The target is the putative molybdopterin converting factor, subunit 1, from Lentilactobacillus parafarraginis, or possibly one domain of it.

Target sequence: MMEVPIKLFAMLQEQLGPEVVISLPDSVTPSLIKTAMATVYPTAKASIDTARVAINQTFAVENQRYRLTAHDEVAIIPPVSGG

Starting nanobody, numbered sequentially along the chain: QVQLQESGGGLVAAGGSLRLSCAASGNTSGILIMGWYRQAPGKERELVASIYLGVSTDYADSVKGRFTISRDNAKNTVYLAMASLKPEDTAVYYCAAIAMIPLGPNSGRGKRIIYWGQGTQVTVSS

Co-folded model of the target and the binder:
């Protein structure tokens, strides 16, 4: 288990702030990260569901497993441009 | 705020099987981990199995290959299928749930809360 800072943008940043910290296993998929976020922040579920996960400034591949380390940067990026 | 309701314990012969269930009710938002602990007479409570959001599992070495944990996220229910039971598996089995609850809007932090069930007895004879 790791405490992972997750950077948030656009609508998610407005709803939840620029960064949140959640507990994750060290082996994750983009889907698991989004499900964990929606579990802790259910009012943001709709925005999370339409968003994409990025790891180290690269959009993560759906269904691929990633082993997170303390050096990795995780972001959730909504499909609409910021307002 | 969360209530855990265990079921499925009982008396079973060695080599037999049981399936434990634990349903979470009340304000279940934020539950990330559910699992099972056990406590035998004169011993400390120990982790048996845990599952993160229905996908990432962890097992005690003594139960690997015999016990299987699963979770239905929609029902907030965790199951423990126990096979090839041994007398040393005799214990009170406790359901646990670990939630992360946000401290407030834009805080970026949450608090971790653990909830416990009342326990269900499993007795493996001869």
């Amino acid at each position: 288990m790791m405490e992972v800072p997750i950077k948030l943008f656009a609508m998610l940043q407005e709803q939840l702030g620029p960064e949140v910290v959640i507990s994750l296993p060290d082996s994750v998929t983009p889907s698991l990260i989004k499900t964990a976020m929606a579990t802790v922040y259910p009012t943001a579920k709709a925005s999370i569901d339409t968003a994409r996960v990025a790891i180290n400034q690269t959009f993560a591949v759906e269904n691929q497993r990633y082993r997170l380390t303390a050096h990795d940067e995780v972001a959730i990026i909504p499909p609409v441009s910021g307002g | 705020q969360v209530q855990l309701q265990e079921s499925g314990g009982g008396l079973v012969a060695a080599g037999g099987s049981l399936r434990l269930s634990c349903a979470a009710s009340g304000n279940t938002s934020g539950i990330l981990i559910m699992g099972w602990y056990r406590q035998a007479p004169g011993k400390e409570r120990e982790l048996v199995a845990s599952i993160y959001l229905g996908v990432s599992t962890d097992y005690a070495d003594s139960v690997k290959g015999r016990f299987t944990i699963s979770r239905d996220n929609a029902k907030n229910t965790v199951y423990l299928a126990m096979a090839s039971l041994k007398p040393e598996d005799t214990a009170v089995y406790y359901c646990a749930a670990i939630a992360m609850i946000p401290l407030g809007p834009n805080s970026g932090r949450g608090k971790r809360i653990i909830y416990w069930g009342q326990g269900t007895q499993v007795t493996v004879s001869s």

Every structure and binding outcome here is a computational prediction, and nothing has been measured.

## Mutant 1: position 33

Changing I to S at position 33, in CDR1, gives what is expected to be a stronger binder, and it becomes the working design. Serine keeps isoleucine's contact with target M1, while binder I98 gains M1 and binder M100 gains target S23. Binder G30 loses its backbone hydrogen bond to target T39, and binder V55 leaves target L32. The smaller side chain may let CDR3 settle closer.

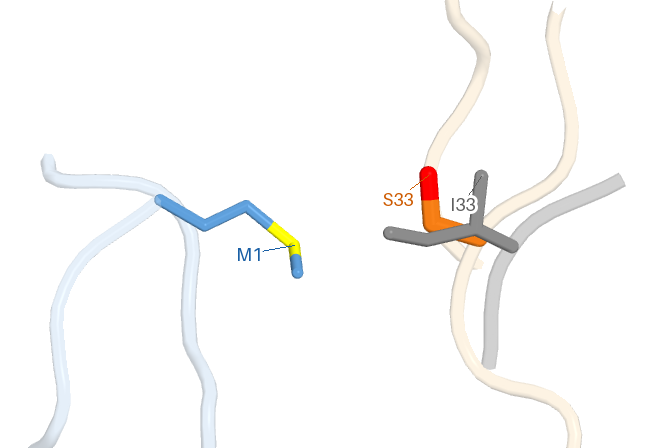
I to S at position 33 beside target M1, with the old side chain gray, the new one orange and target residues blue. These views use one predicted model apiece and draw its polar contacts as dashes; the text counts only contacts that most of the models share.

## Mutant 2: position 30

With G to H at position 30 in CDR1, predicted binding is about the same. Glycine only grazes target T39, whereas histidine rests against target V40. Binder P102 loses V40, however, so one contact seems simply to replace another. The working design keeps glycine.

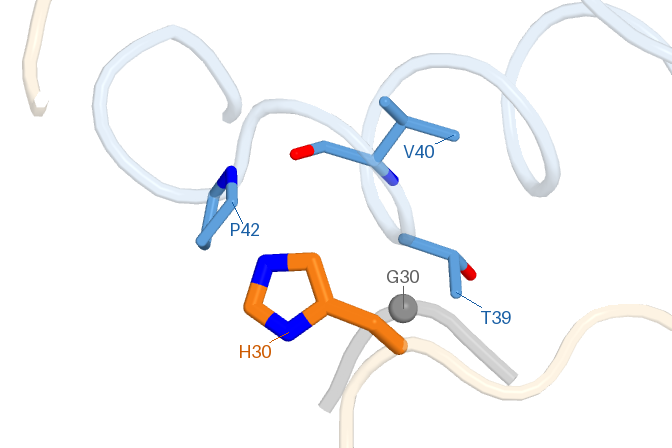
G to H at position 30, with target T39, V40 and P42.

## Mutant 3: positions 108 and 112

Two CDR3 mutations, G to P at position 108 and R to K at position 112, leave expected binding essentially unchanged, and neither is kept. Glycine's backbone hydrogen bonds to target L16 and Y41 give way to faint proline contacts with L16, V20 and Y41. Lysine, positive like arginine, preserves the salt bridge to target E3.

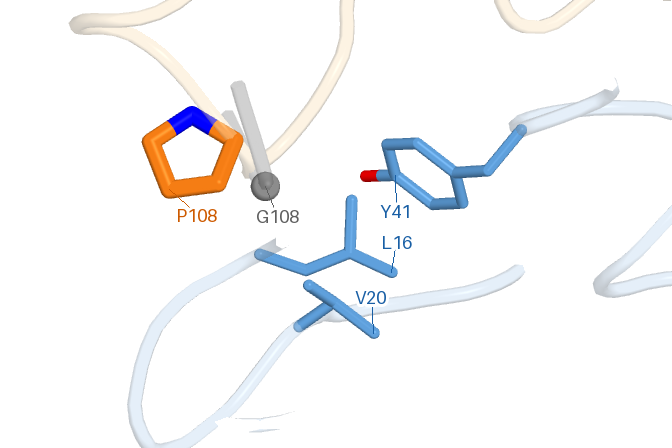
G to P at position 108, with target L16, V20 and Y41.

## Mutant 4: positions 33 and 109

Combining S to R at position 33 with R to K at position 109 in CDR3 is expected to make a far weaker binder. Arginine still touches target M1, but binder I98 no longer does, and the contacts of binder G30, V55 and G108 revert to their starting pattern. Lysine drops a marginal contact with target Y41. Renewed bulk at 33 is a plausible cause, though not an isolated one.

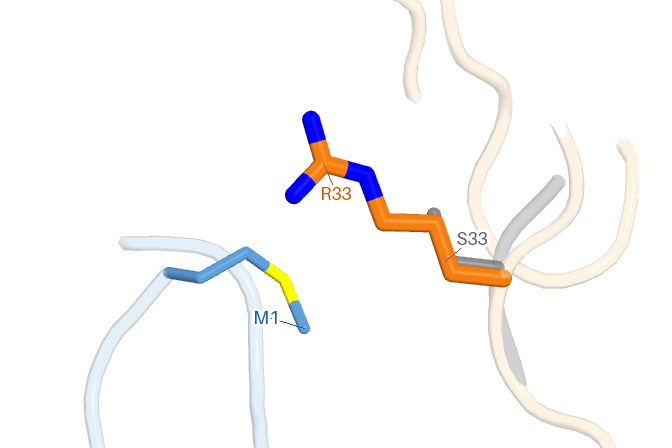
S to R at position 33, beside target M1.

## Mutant 5: positions 32 and 53

This mutant carries L to K at position 32 in CDR1 and L to A at position 53 in CDR2. It is expected to bind far more weakly, and its placement on the target is uncertain. In the working design, binder L32 lies against target A36, T39 and V40, and binder L53 against target L32, T35 and A36. Adding charge and removing bulk probably both suit this largely nonpolar helix poorly.

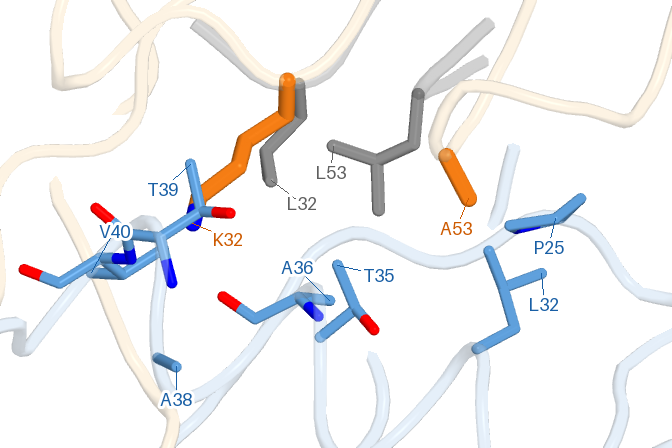
L to K at position 32 and L to A at position 53, overlaid on the earlier pose near target L32, T35, A36, T39 and V40.

## Mutant 6: positions 53 and 107

L to N at position 53, together with S to R at position 107 in CDR3, is also expected to be a much weaker binder, with no reliable binding arrangement. Serine only brushes target L16 and Y41, while leucine sits firmly on the helix. Asparagine is close to leucine in size but polar, so lost hydrophobic contact may be responsible, though arginine could contribute.

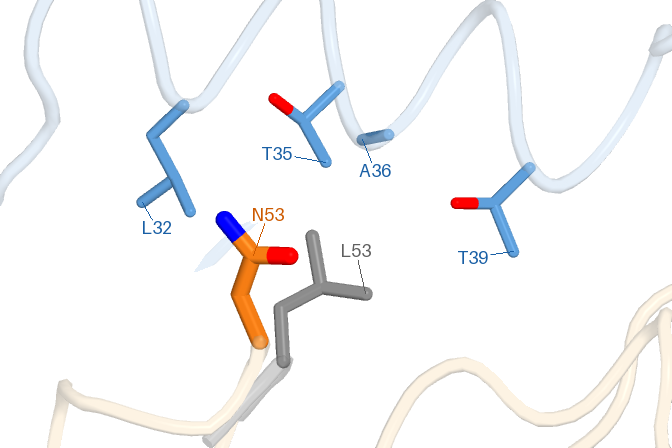
L to N at position 53, overlaid on the earlier pose with target L32, T35, A36 and T39.

## Mutant 7: positions 30 and 107

Predicted binding falls sharply with G to D at position 30 and S to A at position 107, and the complex cannot be modelled with confidence. Both original residues touch the target only lightly, G30 at T39 and S107 at L16 and Y41. Those contacts don't explain so large a loss.

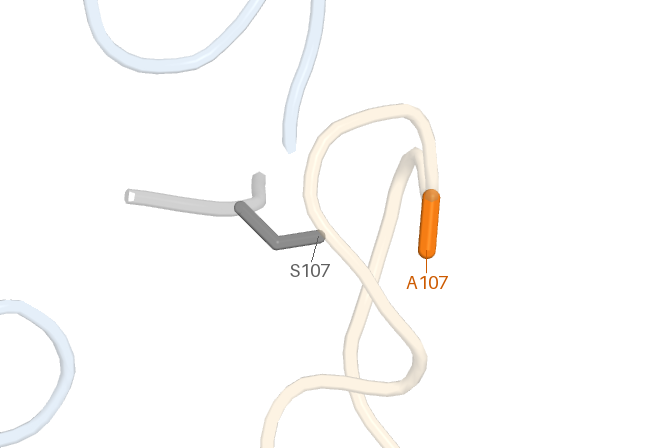
S to A at position 107, overlaid on the earlier pose, with no target residue near enough to draw.

## Mutant 8: positions 100 and 107

A weaker binder is expected from M to V at position 100 and S to Y at position 107, both in CDR3. Methionine spans target I22, S23 and V40, but the shorter valine reaches only V40. Tyrosine finds no lasting contact, and binder G108 trades its hydrogen bonds with target L16 and Y41 for one with V21. Reach at 100 may matter, although the two mutations can't be separated.

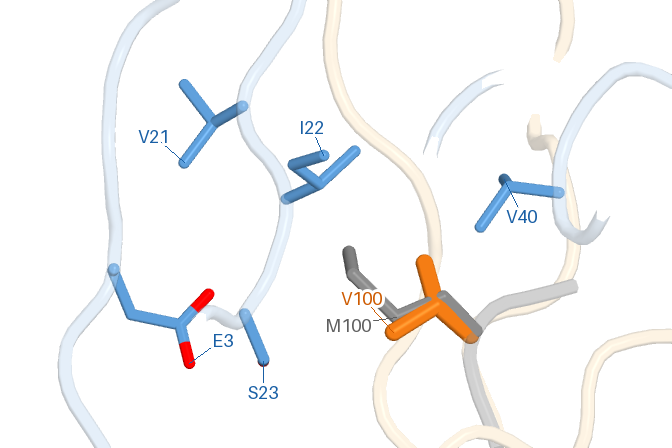
M to V at position 100, with target I22, S23 and V40.

## Mutant 9: positions 30 and 33

Within CDR1, G to A at position 30 and S to P at position 33 yield what is expected to be a far weaker binder. With no trustworthy model of the complex, the fate of serine's contact with target M1 and glycine's light touch on target T39 is unknown. Both mutations restrict the backbone, which might distort the loop.

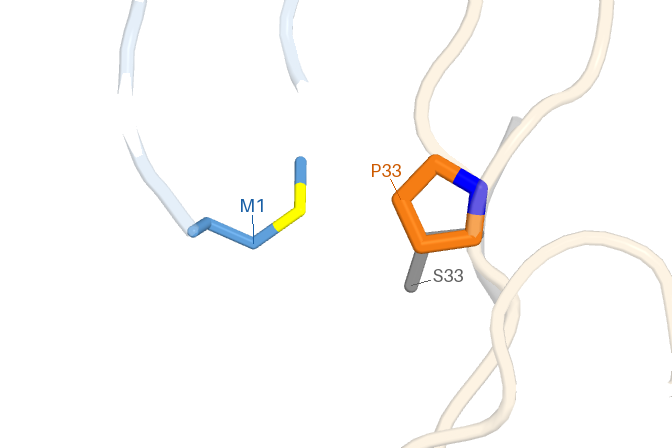
S to P at position 33, beside target M1.

## Mutant 10: positions 33 and 56

Pairing S to Y at position 33 with S to L at position 56 in CDR2 greatly weakens expected binding. Tyrosine keeps the contact with target M1, and leucine turns a glancing contact with target P25 into a fuller one, so the contacts offer no clear explanation. Still, as with isoleucine and arginine, a large residue at 33 accompanies a poorer prediction than serine does.

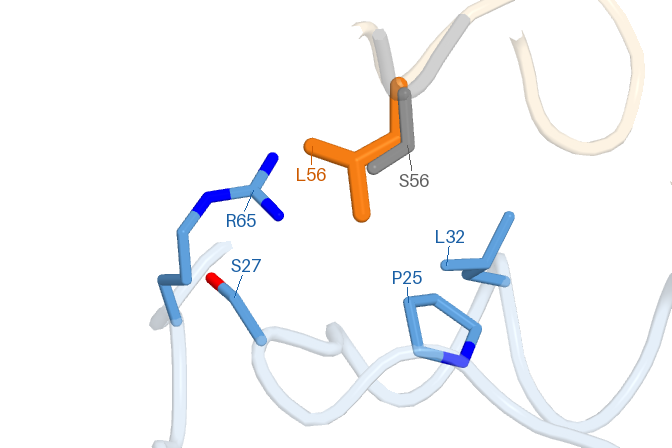
S to L at position 56, with target P25, S27, L32 and R65.

## Mutant 11: positions 102 and 108

With P to Y at position 102 and G to V at position 108, both in CDR3, the nanobody is expected to be a weaker binder. Proline lies against target V40 and Y41, while tyrosine keeps Y41 and exchanges V40 for L16. Valine loses glycine's backbone hydrogen bonds to target L16 and Y41 and makes no steady contact in return, which may account for the decline.

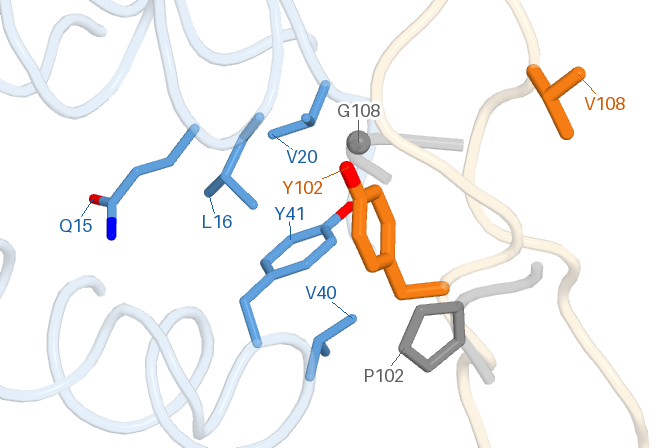
P to Y at position 102 and G to V at position 108, with target L16, V20, V40 and Y41.

## Mutant 12: positions 30 and 102

G to K at position 30 plus P to R at position 102 is expected to be a much weaker binder. Lysine merely skims target T39, V40 and P42, and arginine keeps Y41 but loses V40. Neither new charge forms a salt bridge, so either could be a poor match for this uncharged patch.

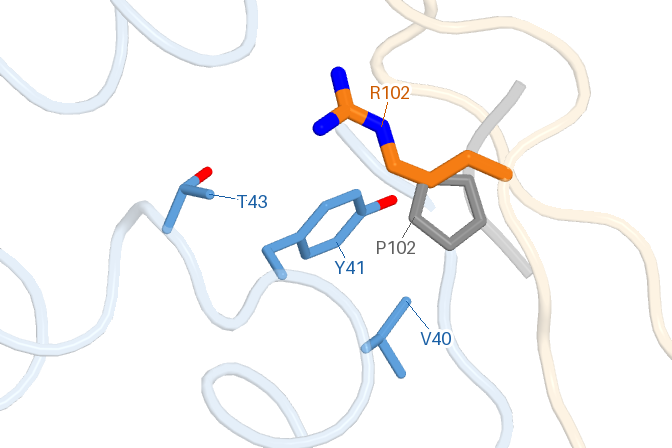
P to R at position 102, with target V40, Y41 and T43.

## Mutant 13: positions 98 and 106

In CDR3, I to F at position 98 and N to Y at position 106 produce what is expected to be a stronger binder, which becomes the working design. Phenylalanine keeps target M1 and adds S23. Tyrosine gives up asparagine's hydrogen bond to target T43, instead bonding to the backbone of E14 and lying against L16 and G17.

Binder G108 also moves its hydrogen bonding from target L16 and Y41 to V21, which binder R109 now contacts too. Both aromatic rings appear to cover more target surface, but neither can be credited alone.

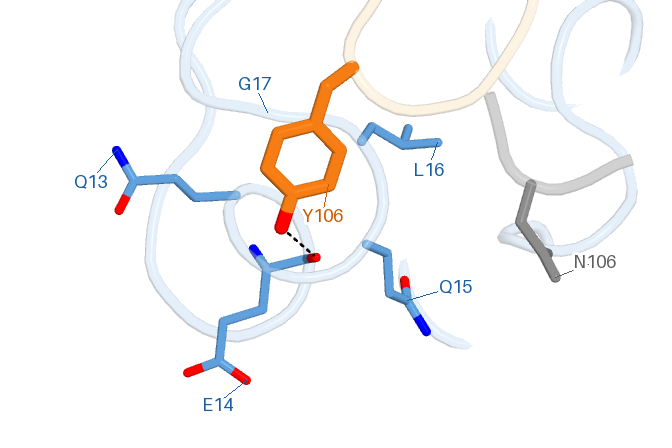
N to Y at position 106, with target E14, L16 and G17, and the old binder overlaid on the new pose.

## Mutant 14: position 32

On its own, L to F at position 32 is expected to make a far weaker binder. Leucine fits against target A36, T39 and V40, but phenylalanine turns up at target M1 and S23. Binder F98 loses both of those residues and binder M100 loses S23, while binder L53 gains target T39. The ring seems to fit leucine's site poorly and displace its neighbors, so being hydrophobic is apparently not enough.

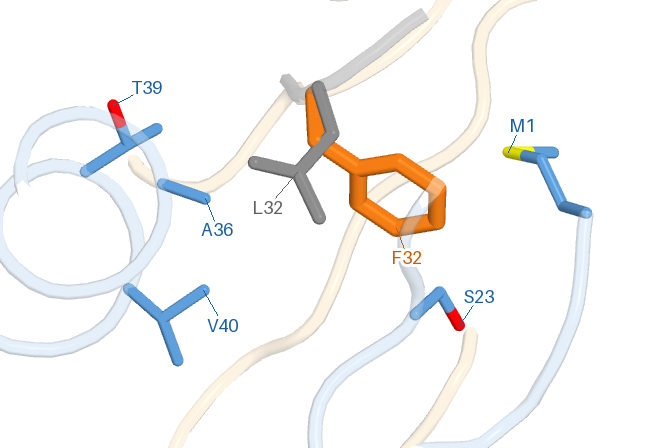
L to F at position 32, with target M1, S23, A36, T39 and V40.

## Mutant 15: position 112

A far weaker binder is also expected from R to W at position 112, and the prediction settles on no convincing arrangement. Arginine forms a salt bridge with target E3, which bulky, neutral tryptophan cannot do. Since lysine kept that bridge and was tolerated in mutant 3, positive charge is probably what this position needs.

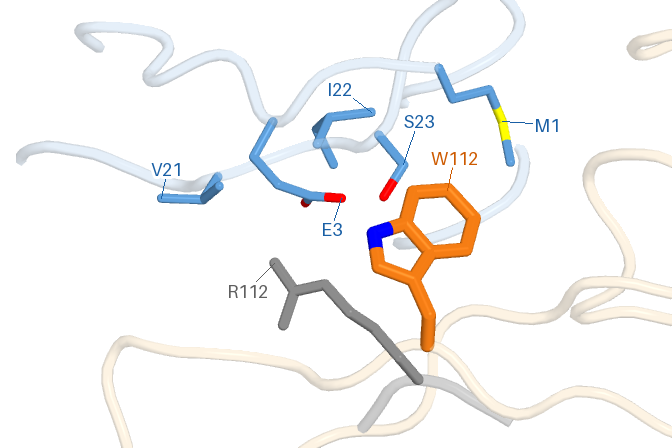
R to W at position 112, overlaid on the earlier pose with target E3, V21 and S23.

## Mutant 16: positions 56 and 108

The mutant with S to E at position 56 and G to P at position 108 is expected to be a stronger binder, and it takes over as the working design. Serine only grazes target P25 and S27, whereas glutamate lies against target P25 and L32 and forms a salt bridge with target R65. Proline retains the backbone hydrogen bond to target V21, and binder R112 adds another.

Binder P102 loses target V40, and binder Y106 loses target E14 and L16. The new charge pair is an attractive explanation for the gain, but proline may also help by stiffening CDR3.

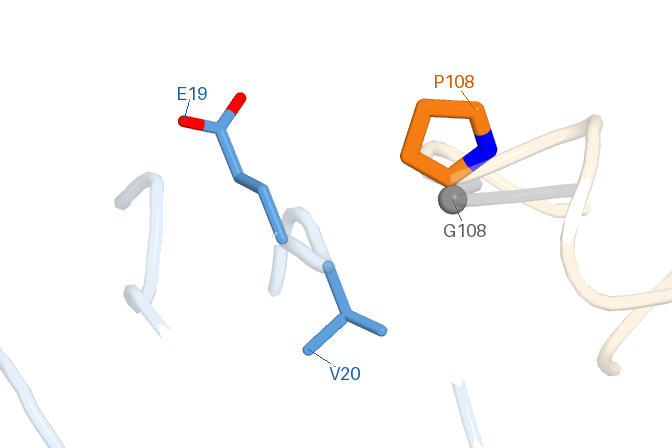
G to P at position 108, with target E19 and V20.

## Mutant 17: position 102

P to W at position 102 makes little difference to expected binding. Tryptophan keeps proline's contact with target Y41 and adds L16, suggesting room for a ring but no clear reward. Proline stays.

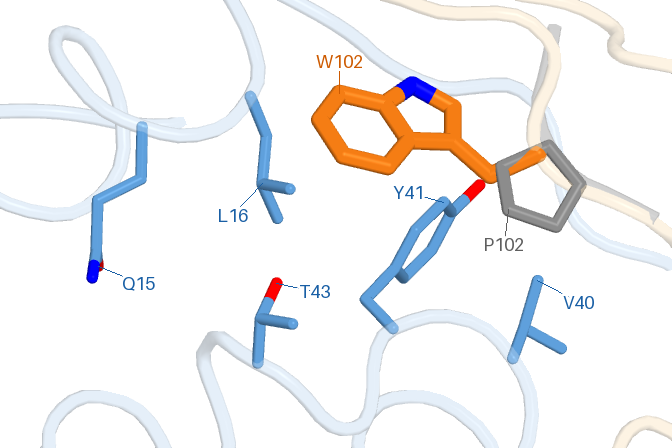
P to W at position 102, with target L16, V40 and Y41.

## What this target wants

The best design is mutant 16, which carries S33, E56, F98, Y106 and P108. It has a confidently modelled interface and is expected to be a far stronger binder than the starting nanobody.

Final sequence: QVQLQESGGGLVAAGGSLRLSCAASGNTSGILSMGWYRQAPGKERELVASIYLGVETDYADSVKGRFTISRDNAKNTVYLAMASLKPEDTAVYYCAAFAMIPLGPYSPRGKRIIYWGQGTQVTVSS

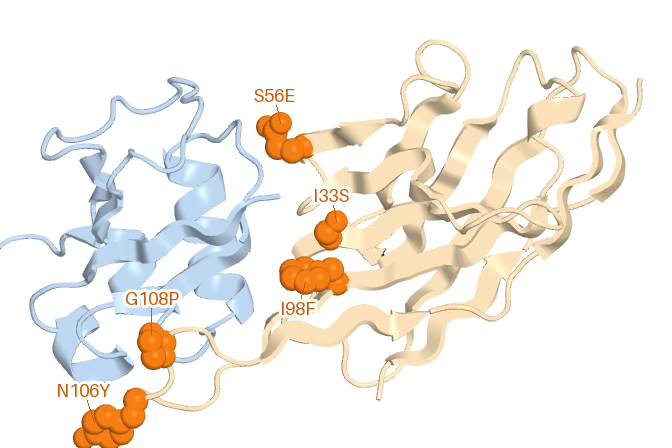
The final complex, with the target pale blue, the binder pale orange and side chains that differ from the start as orange spheres.

The predictions favor a hydrophobic center, with binder L32 and L53 on the target helix from L32 to V40, and a long M100 reaching target I22, S23 and V40. Binder Y52, never mutated, stretches from target M1 to A36 and hydrogen bonds to the S23 backbone. Near target M1, they favor a small S33 alongside an aromatic F98.

Around this center, the preferred designs match charges, with a positive residue at binder 112 facing target E3 and glutamate at binder 56 facing target R65. Binder P108 and R112 also hydrogen bond to the backbone of target V21.

The predictions argue most directly against phenylalanine at binder 32 and tryptophan at 112. Paired mutations also suggest avoiding charge at 32 or 102, bulk or proline at 33, a small or polar residue at 53, and a short one at 100.